# Nanobody edits against a GrxA family glutaredoxin

An aspartate in a loop of the target, a GrxA family glutaredoxin, offers the starting nanobody both its charge and its backbone. The site also takes in a tyrosine, isoleucines, a leucine and a helix lysine. Every structure and outcome here is a computed expectation, and binding measured in the lab could differ.

Target: MKVVIYGKDQCVFCKRAKQLVEERDVDNEYIDIIETGLGKEGLEKIVGGPVTSVPQIFVDDVHVGGYTDLVSYLNKPNKPEVEE

Starting nanobody: EVQLVESGGGLVQPGRSLTLSCAASGFTLSIFFRGWYRQAPGKQRELVAAINSKETIYADSVKGRFTISRDNAKNSIYLQMNSLRPEDTALYYCAIRLLTTPASLYNIYRAYWGQGTQVTVSS

Numbering is sequential along each chain, with no antibody scheme. Each trial edits the parent, the best nanobody so far, and only improvements carry forward.

## CDR1 and the surface around target I31

Trial 1 is F32→L, replacing a ring that rests on target Y6 and I31. The variant is expected to be a much weaker binder than its parent. No reliable pose emerges, perhaps because leucine cannot cover this surface as a broad, flat ring does.

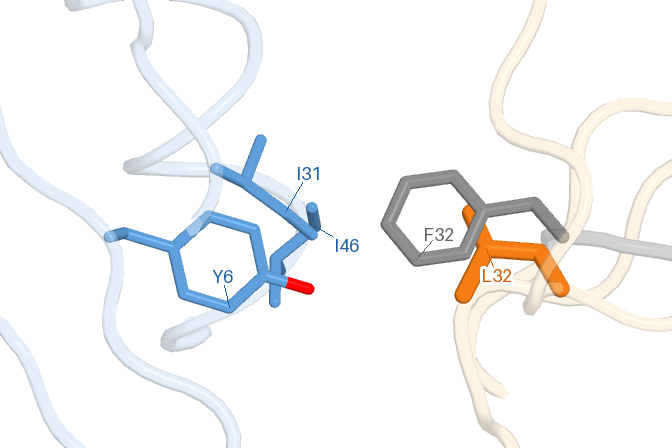
F32→L, with the old side chain gray, the new one orange, and target Y6, I31 and I46 blue. Dashes in these pictures mark polar contacts in a single prediction; only those that persist from model to model count as bonds in the text.

Trial 2, L29→I, reshapes a side chain touching target I31 and T36. A stronger binder is expected, and it becomes the parent. I29 keeps both contacts and adds target L38, so branching nearer the backbone probably suits this largely nonpolar patch.

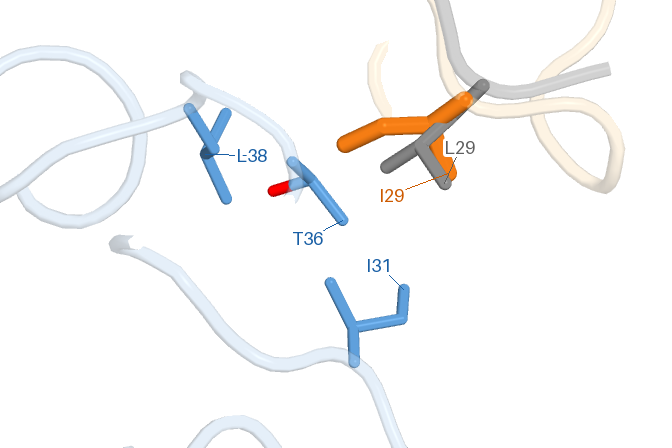
L29→I beside target I31, T36 and L38.

## CDR3 at target D61 and K45

In trial 3, S104→R replaces a serine hydrogen-bonded to target D61. This is expected to make a far weaker binder. Its placement is uncertain; arginine complements the aspartate's charge but may be too long for a spot where a small hydroxyl fits.

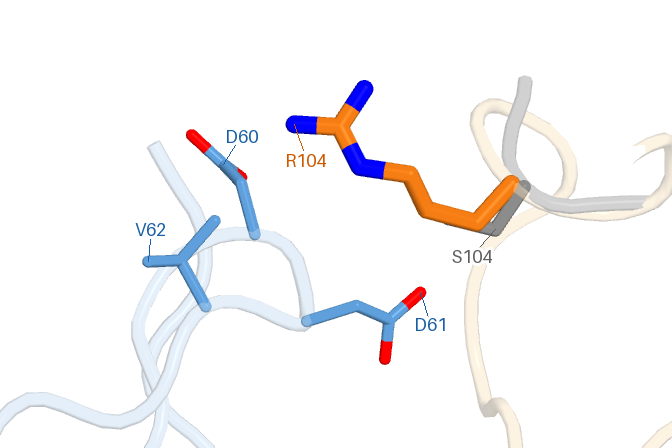
S104→R laid onto the parent's pose, with target D60, D61 and V62.

Y112→E, in trial 4, puts an acid where a ring lies against target K45. The expected result is a much weaker binder. E112 forms a salt bridge with that lysine, but binder L98 loses its packing there. A probably exposed ion pair seems a poor trade for nonpolar contact along the lysine's chain.

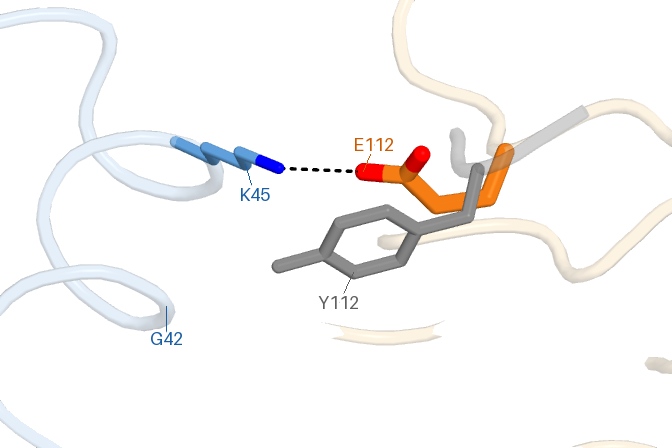
Y112→E near target G42 and K45.

Trial 5 makes T100→P, where threonine hydrogen-bonds to target D61 through backbone and side chain. A far weaker binder is predicted, with no dependable pose. Proline has neither a backbone NH nor a hydroxyl, so it likely breaks this pairing and may also bend the loop.

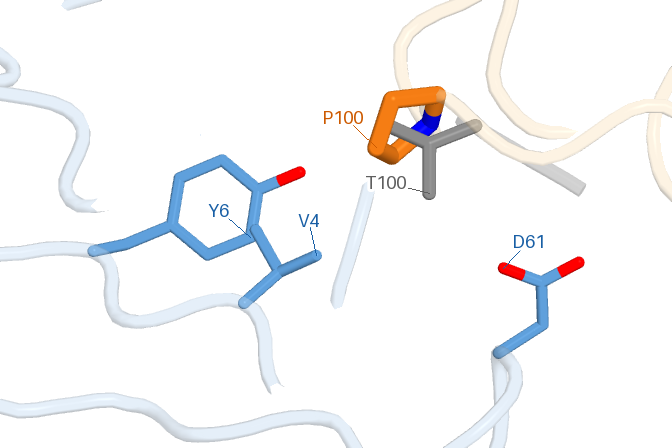
T100→P with target V4, Y6 and D61.

Trial 6 exchanges the ring on target K45 for a short acid, Y112→D. The design is expected to be a much weaker binder. Its contacts cannot be trusted, but the result suggests again that opposite charge cannot replace the ring's packing.

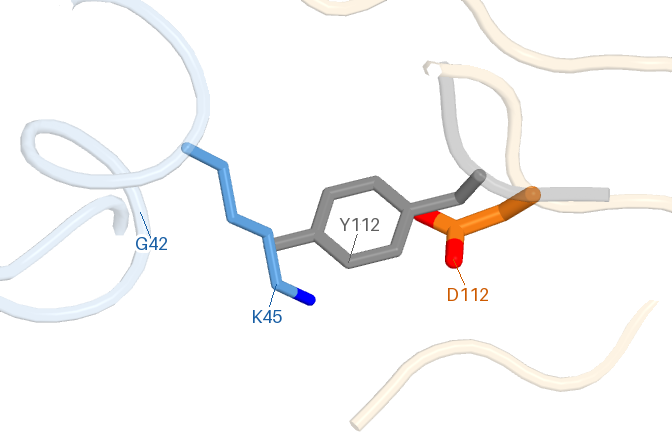
Y112→D beside target G42 and K45.

Trial 7, Y112→A, trims the same lysine-facing side chain to a methyl group. It is expected to give a far weaker binder, whose pose is unresolved. Since alanine adds no charge, losing the tyrosine is the likely common cause across these variants.

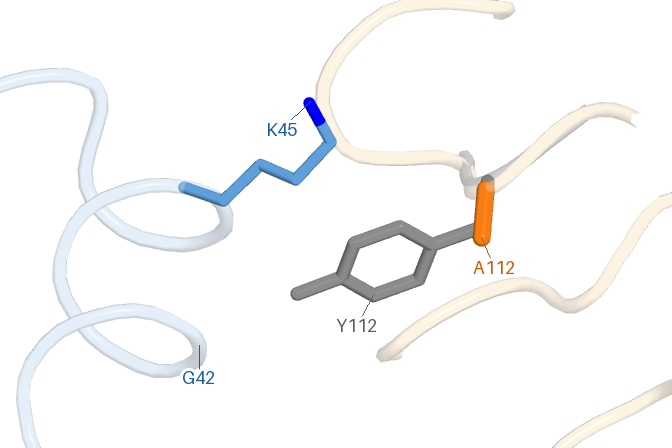
Y112→A overlaid on the parent's pose, with target G42 and K45.

## The target's helices and strands

In trial 8, I29→F brings a ring to the CDR1 position touching target I31, T36 and L38. The prediction is a much weaker binder. F29 keeps the first two contacts but loses L38; binder F27 also leaves target G37, and binder S104 its bond to target D61. The extra bulk may shift the whole nanobody.

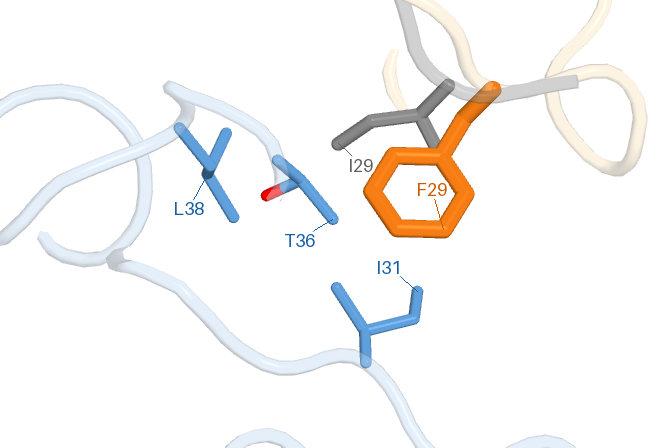
I29→F among target I31, T36 and L38.

Trial 9, A111→Y, enlarges a CDR3 residue that only grazes target K45. The variant is expected to be a far weaker binder and cannot be placed with confidence. So slight an original contact does not explain this, though the loop's shape may require a small residue.

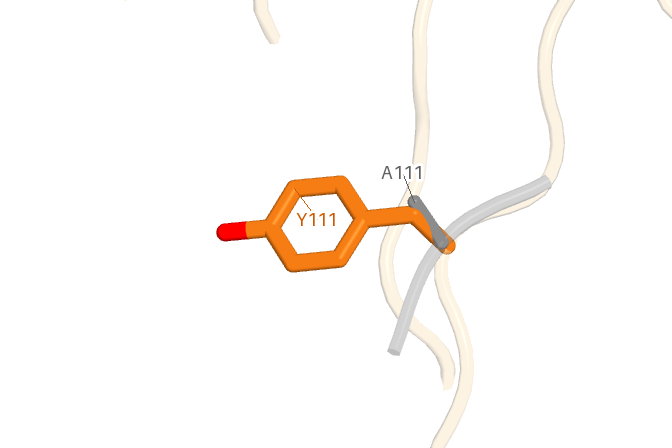
A111→Y laid onto the parent's pose, with no target residue near enough to draw.

Trial 10 makes K54→Y in CDR2, where the lysine sits near the like charge of target K2. An about equally strong binder is expected, so the parent keeps K54. Tyrosine hydrogen-bonds to target K2 and E29, while binder S104 loses its bond to target D61. These changes may cancel out.

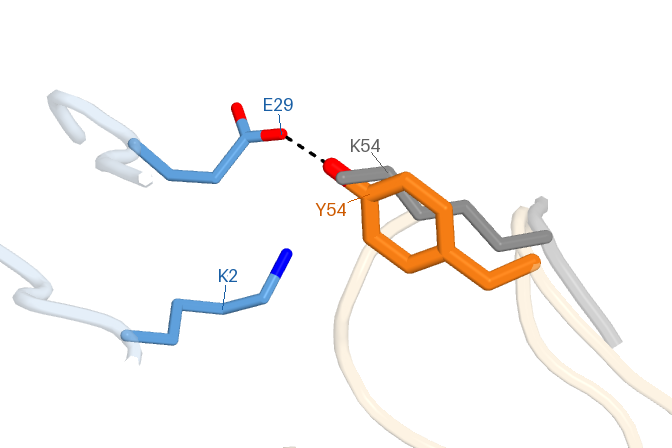
K54→Y next to target K2 and E29.

L98→F, in trial 11, enlarges a CDR3 leucine nestled against target K45 and I46. It is expected to yield a much weaker binder. No clear pose results, possibly because a rigid ring does not fit against this helix.

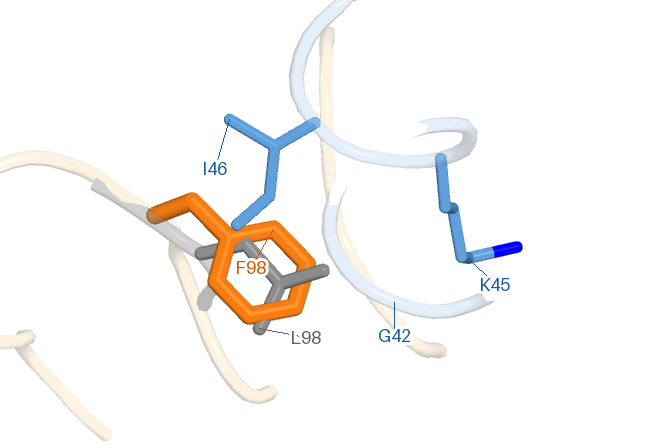
L98→F with target G42, K45 and I46.

Trial 12 is I31→T, at a binder residue lying against target E29 and the target's own I31. A weaker binder is expected. Threonine still touches E29 and adds a hydrogen bond to it, but loses target I31. The nonpolar contact appears to be worth more than the new bond.

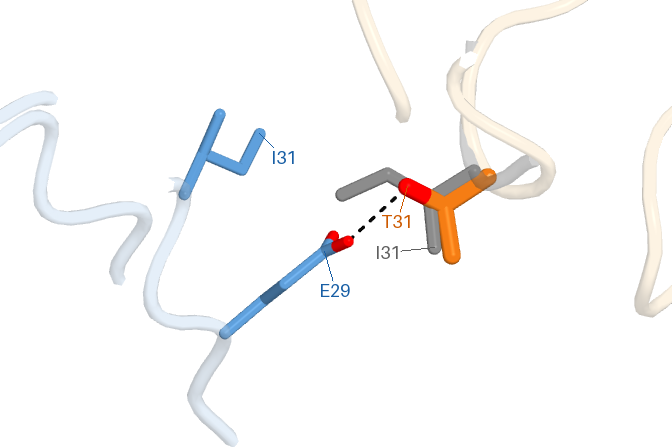
Binder I31→T facing target E29 and I31.

In trial 13, R110→L replaces an arginine that leans on target I46, hydrogen-bonds to the backbone of target D61 and pairs with its charge. This design is expected to be a far weaker binder. Leucine merely brushes target K45, and binder S104 loses its bond to D61. Arginine's reach and polar tip probably link the target's helix and loop.

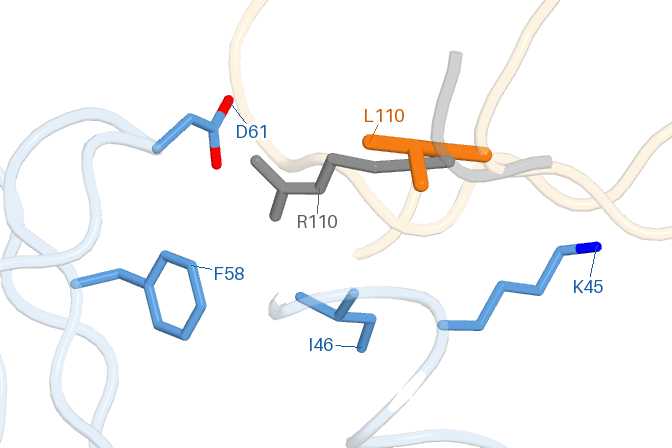
R110→L with target K45, I46, F58 and D61.

Trial 14, T28→F, alters a CDR1 residue in glancing contact with target T36. The variant is expected to be a stronger binder and becomes the parent. F28 touches T36 just as lightly, so the contacts leave the gain unexplained.

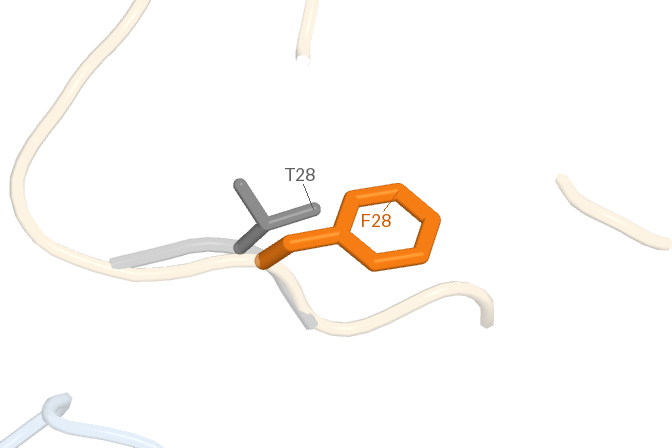
T28→F, with no target residue close enough to show.

## CDR3 against target I46

Trial 15 makes L98→T, putting a small polar residue where leucine meets target K45 and I46. A much weaker binder is expected, with no trustworthy pose. Threonine probably lacks the reach and nonpolar surface to fill this space.

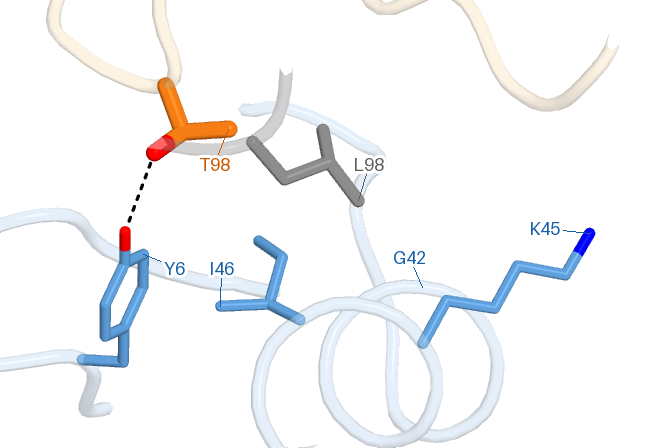
L98→T near target Y6, G42, K45 and I46.

Trial 16, L98→I, keeps the size of the side chain on target K45 and I46 but moves its branch. The prediction is a far weaker binder. Both contacts survive, yet binder F32 leaves target I31 and binder R110 loses its bond to the target D61 backbone. Taken with phenylalanine and threonine, this suggests that leucine's exact shape matters.

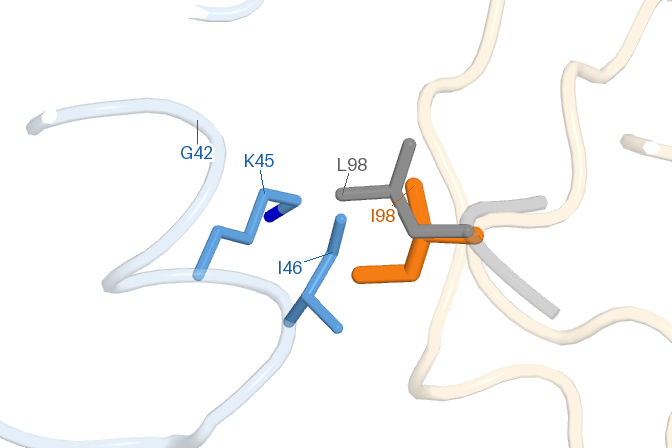
L98→I beside target G42, K45 and I46.

R110→E, in trial 17, reverses the charge of a residue that in this parent touches target I46 and hydrogen-bonds to the target D61 backbone. It is expected to produce a much weaker binder. Glutamate only skims target K45 and I46. Like leucine, it lacks arginine's length and side-chain donors, the likely shared cause; D61 may also repel it.

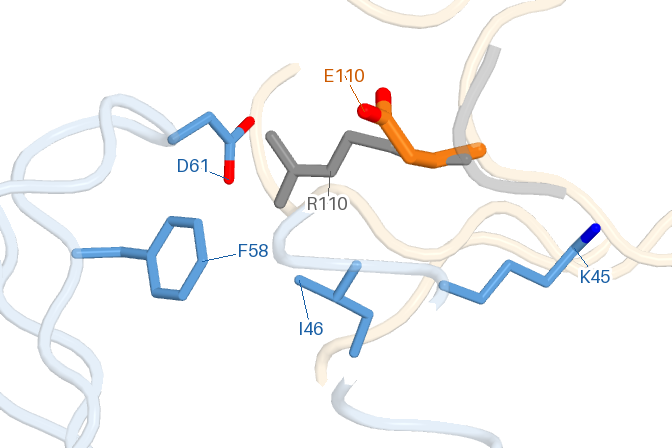
R110→E among target K45, I46, F58 and D61.

## The target loops at L38 and D61

Trial 18, I29→L, restores the starting residue at the position touching target I31, T36 and L38, now alongside binder F28. The variant is expected to be a far weaker binder. Those local contacts remain, while binder L99 gains packing against target D61 and binder R110 a bond to the target I46 backbone. However, binder F32 loses target Y6 and I31, and binder L98 loses target K45. Isoleucine may therefore help seat other residues, beyond making its own contacts.

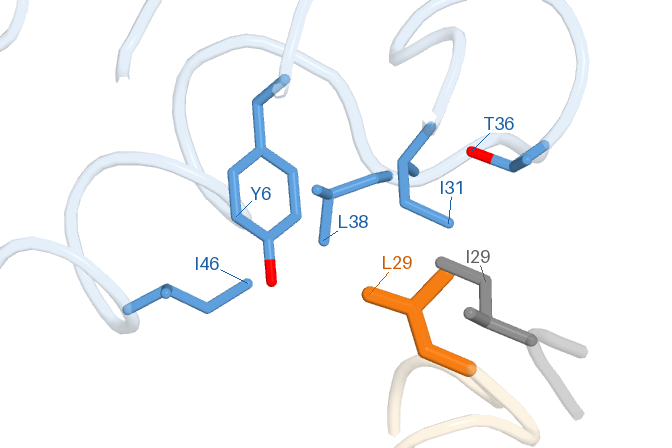
I29→L with target Y6, I31, T36, L38 and I46.

In trial 19, L99→V shortens a CDR3 residue that scarcely reaches target D61. A stronger binder is expected, and the edit is kept. V99 settles against D61, binder T101 gains contact with target D60, and binder R110 hydrogen-bonds to the target I46 backbone. The compact side chain plausibly lets CDR3 sit closer.

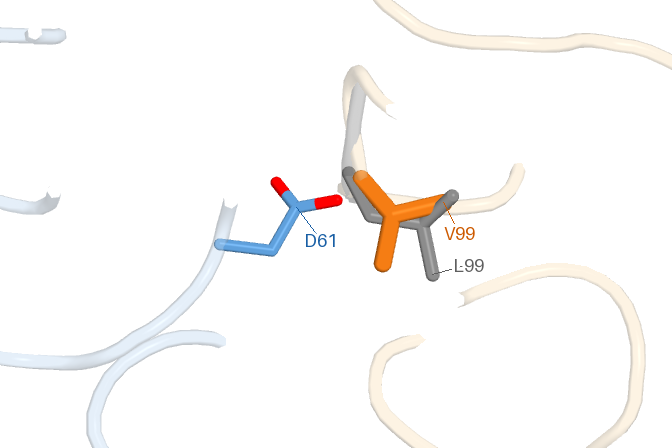
L99→V beside target D61.

## The whole interface

The best design carries T28→F + L29→I + L99→V and is expected to be a much stronger binder than the starting nanobody.

Final nanobody: EVQLVESGGGLVQPGRSLTLSCAASGFFISIFFRGWYRQAPGKQRELVAAINSKETIYADSVKGRFTISRDNAKNSIYLQMNSLRPEDTALYYCAIRLVTTPASLYNIYRAYWGQGTQVTVSS

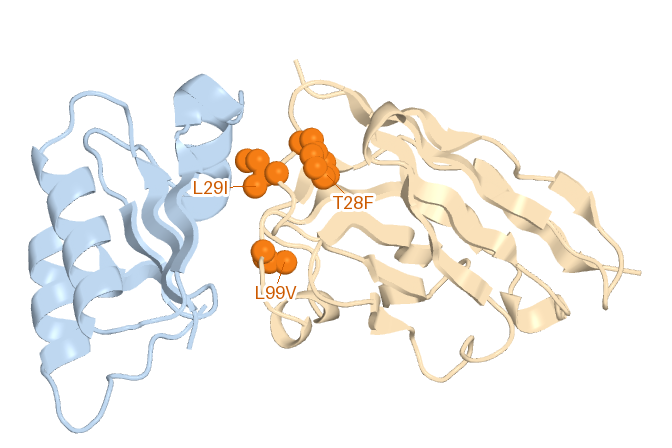
The final complex, with the target pale blue, the binder pale orange and side chains that differ from the start as orange spheres.

In CDR1, the predictions favor nonpolar side chains of particular shapes: F27 on target G37 and L38, I29 across target I31, T36 and L38, isoleucine at 31 against target V4, E29 and I31, and aromatic F32 on target Y6 and I31. Binder F28 is also preferred, for no evident reason.

In CDR3, they favor L98 and the Y112 ring against the target's K45 helix, with R110 reaching the backbones of target I46 and D61. That aspartate is best met by the small hydrogen-bonding residues T100, T101 and S104, with compact V99 alongside.

They disfavor proline at binder position 100, added bulk at 29, 98, 104 or 111, and trading nonpolar packing for a salt bridge or hydrogen bond. Even leucine and isoleucine are not predicted to be interchangeable at 29 or 98.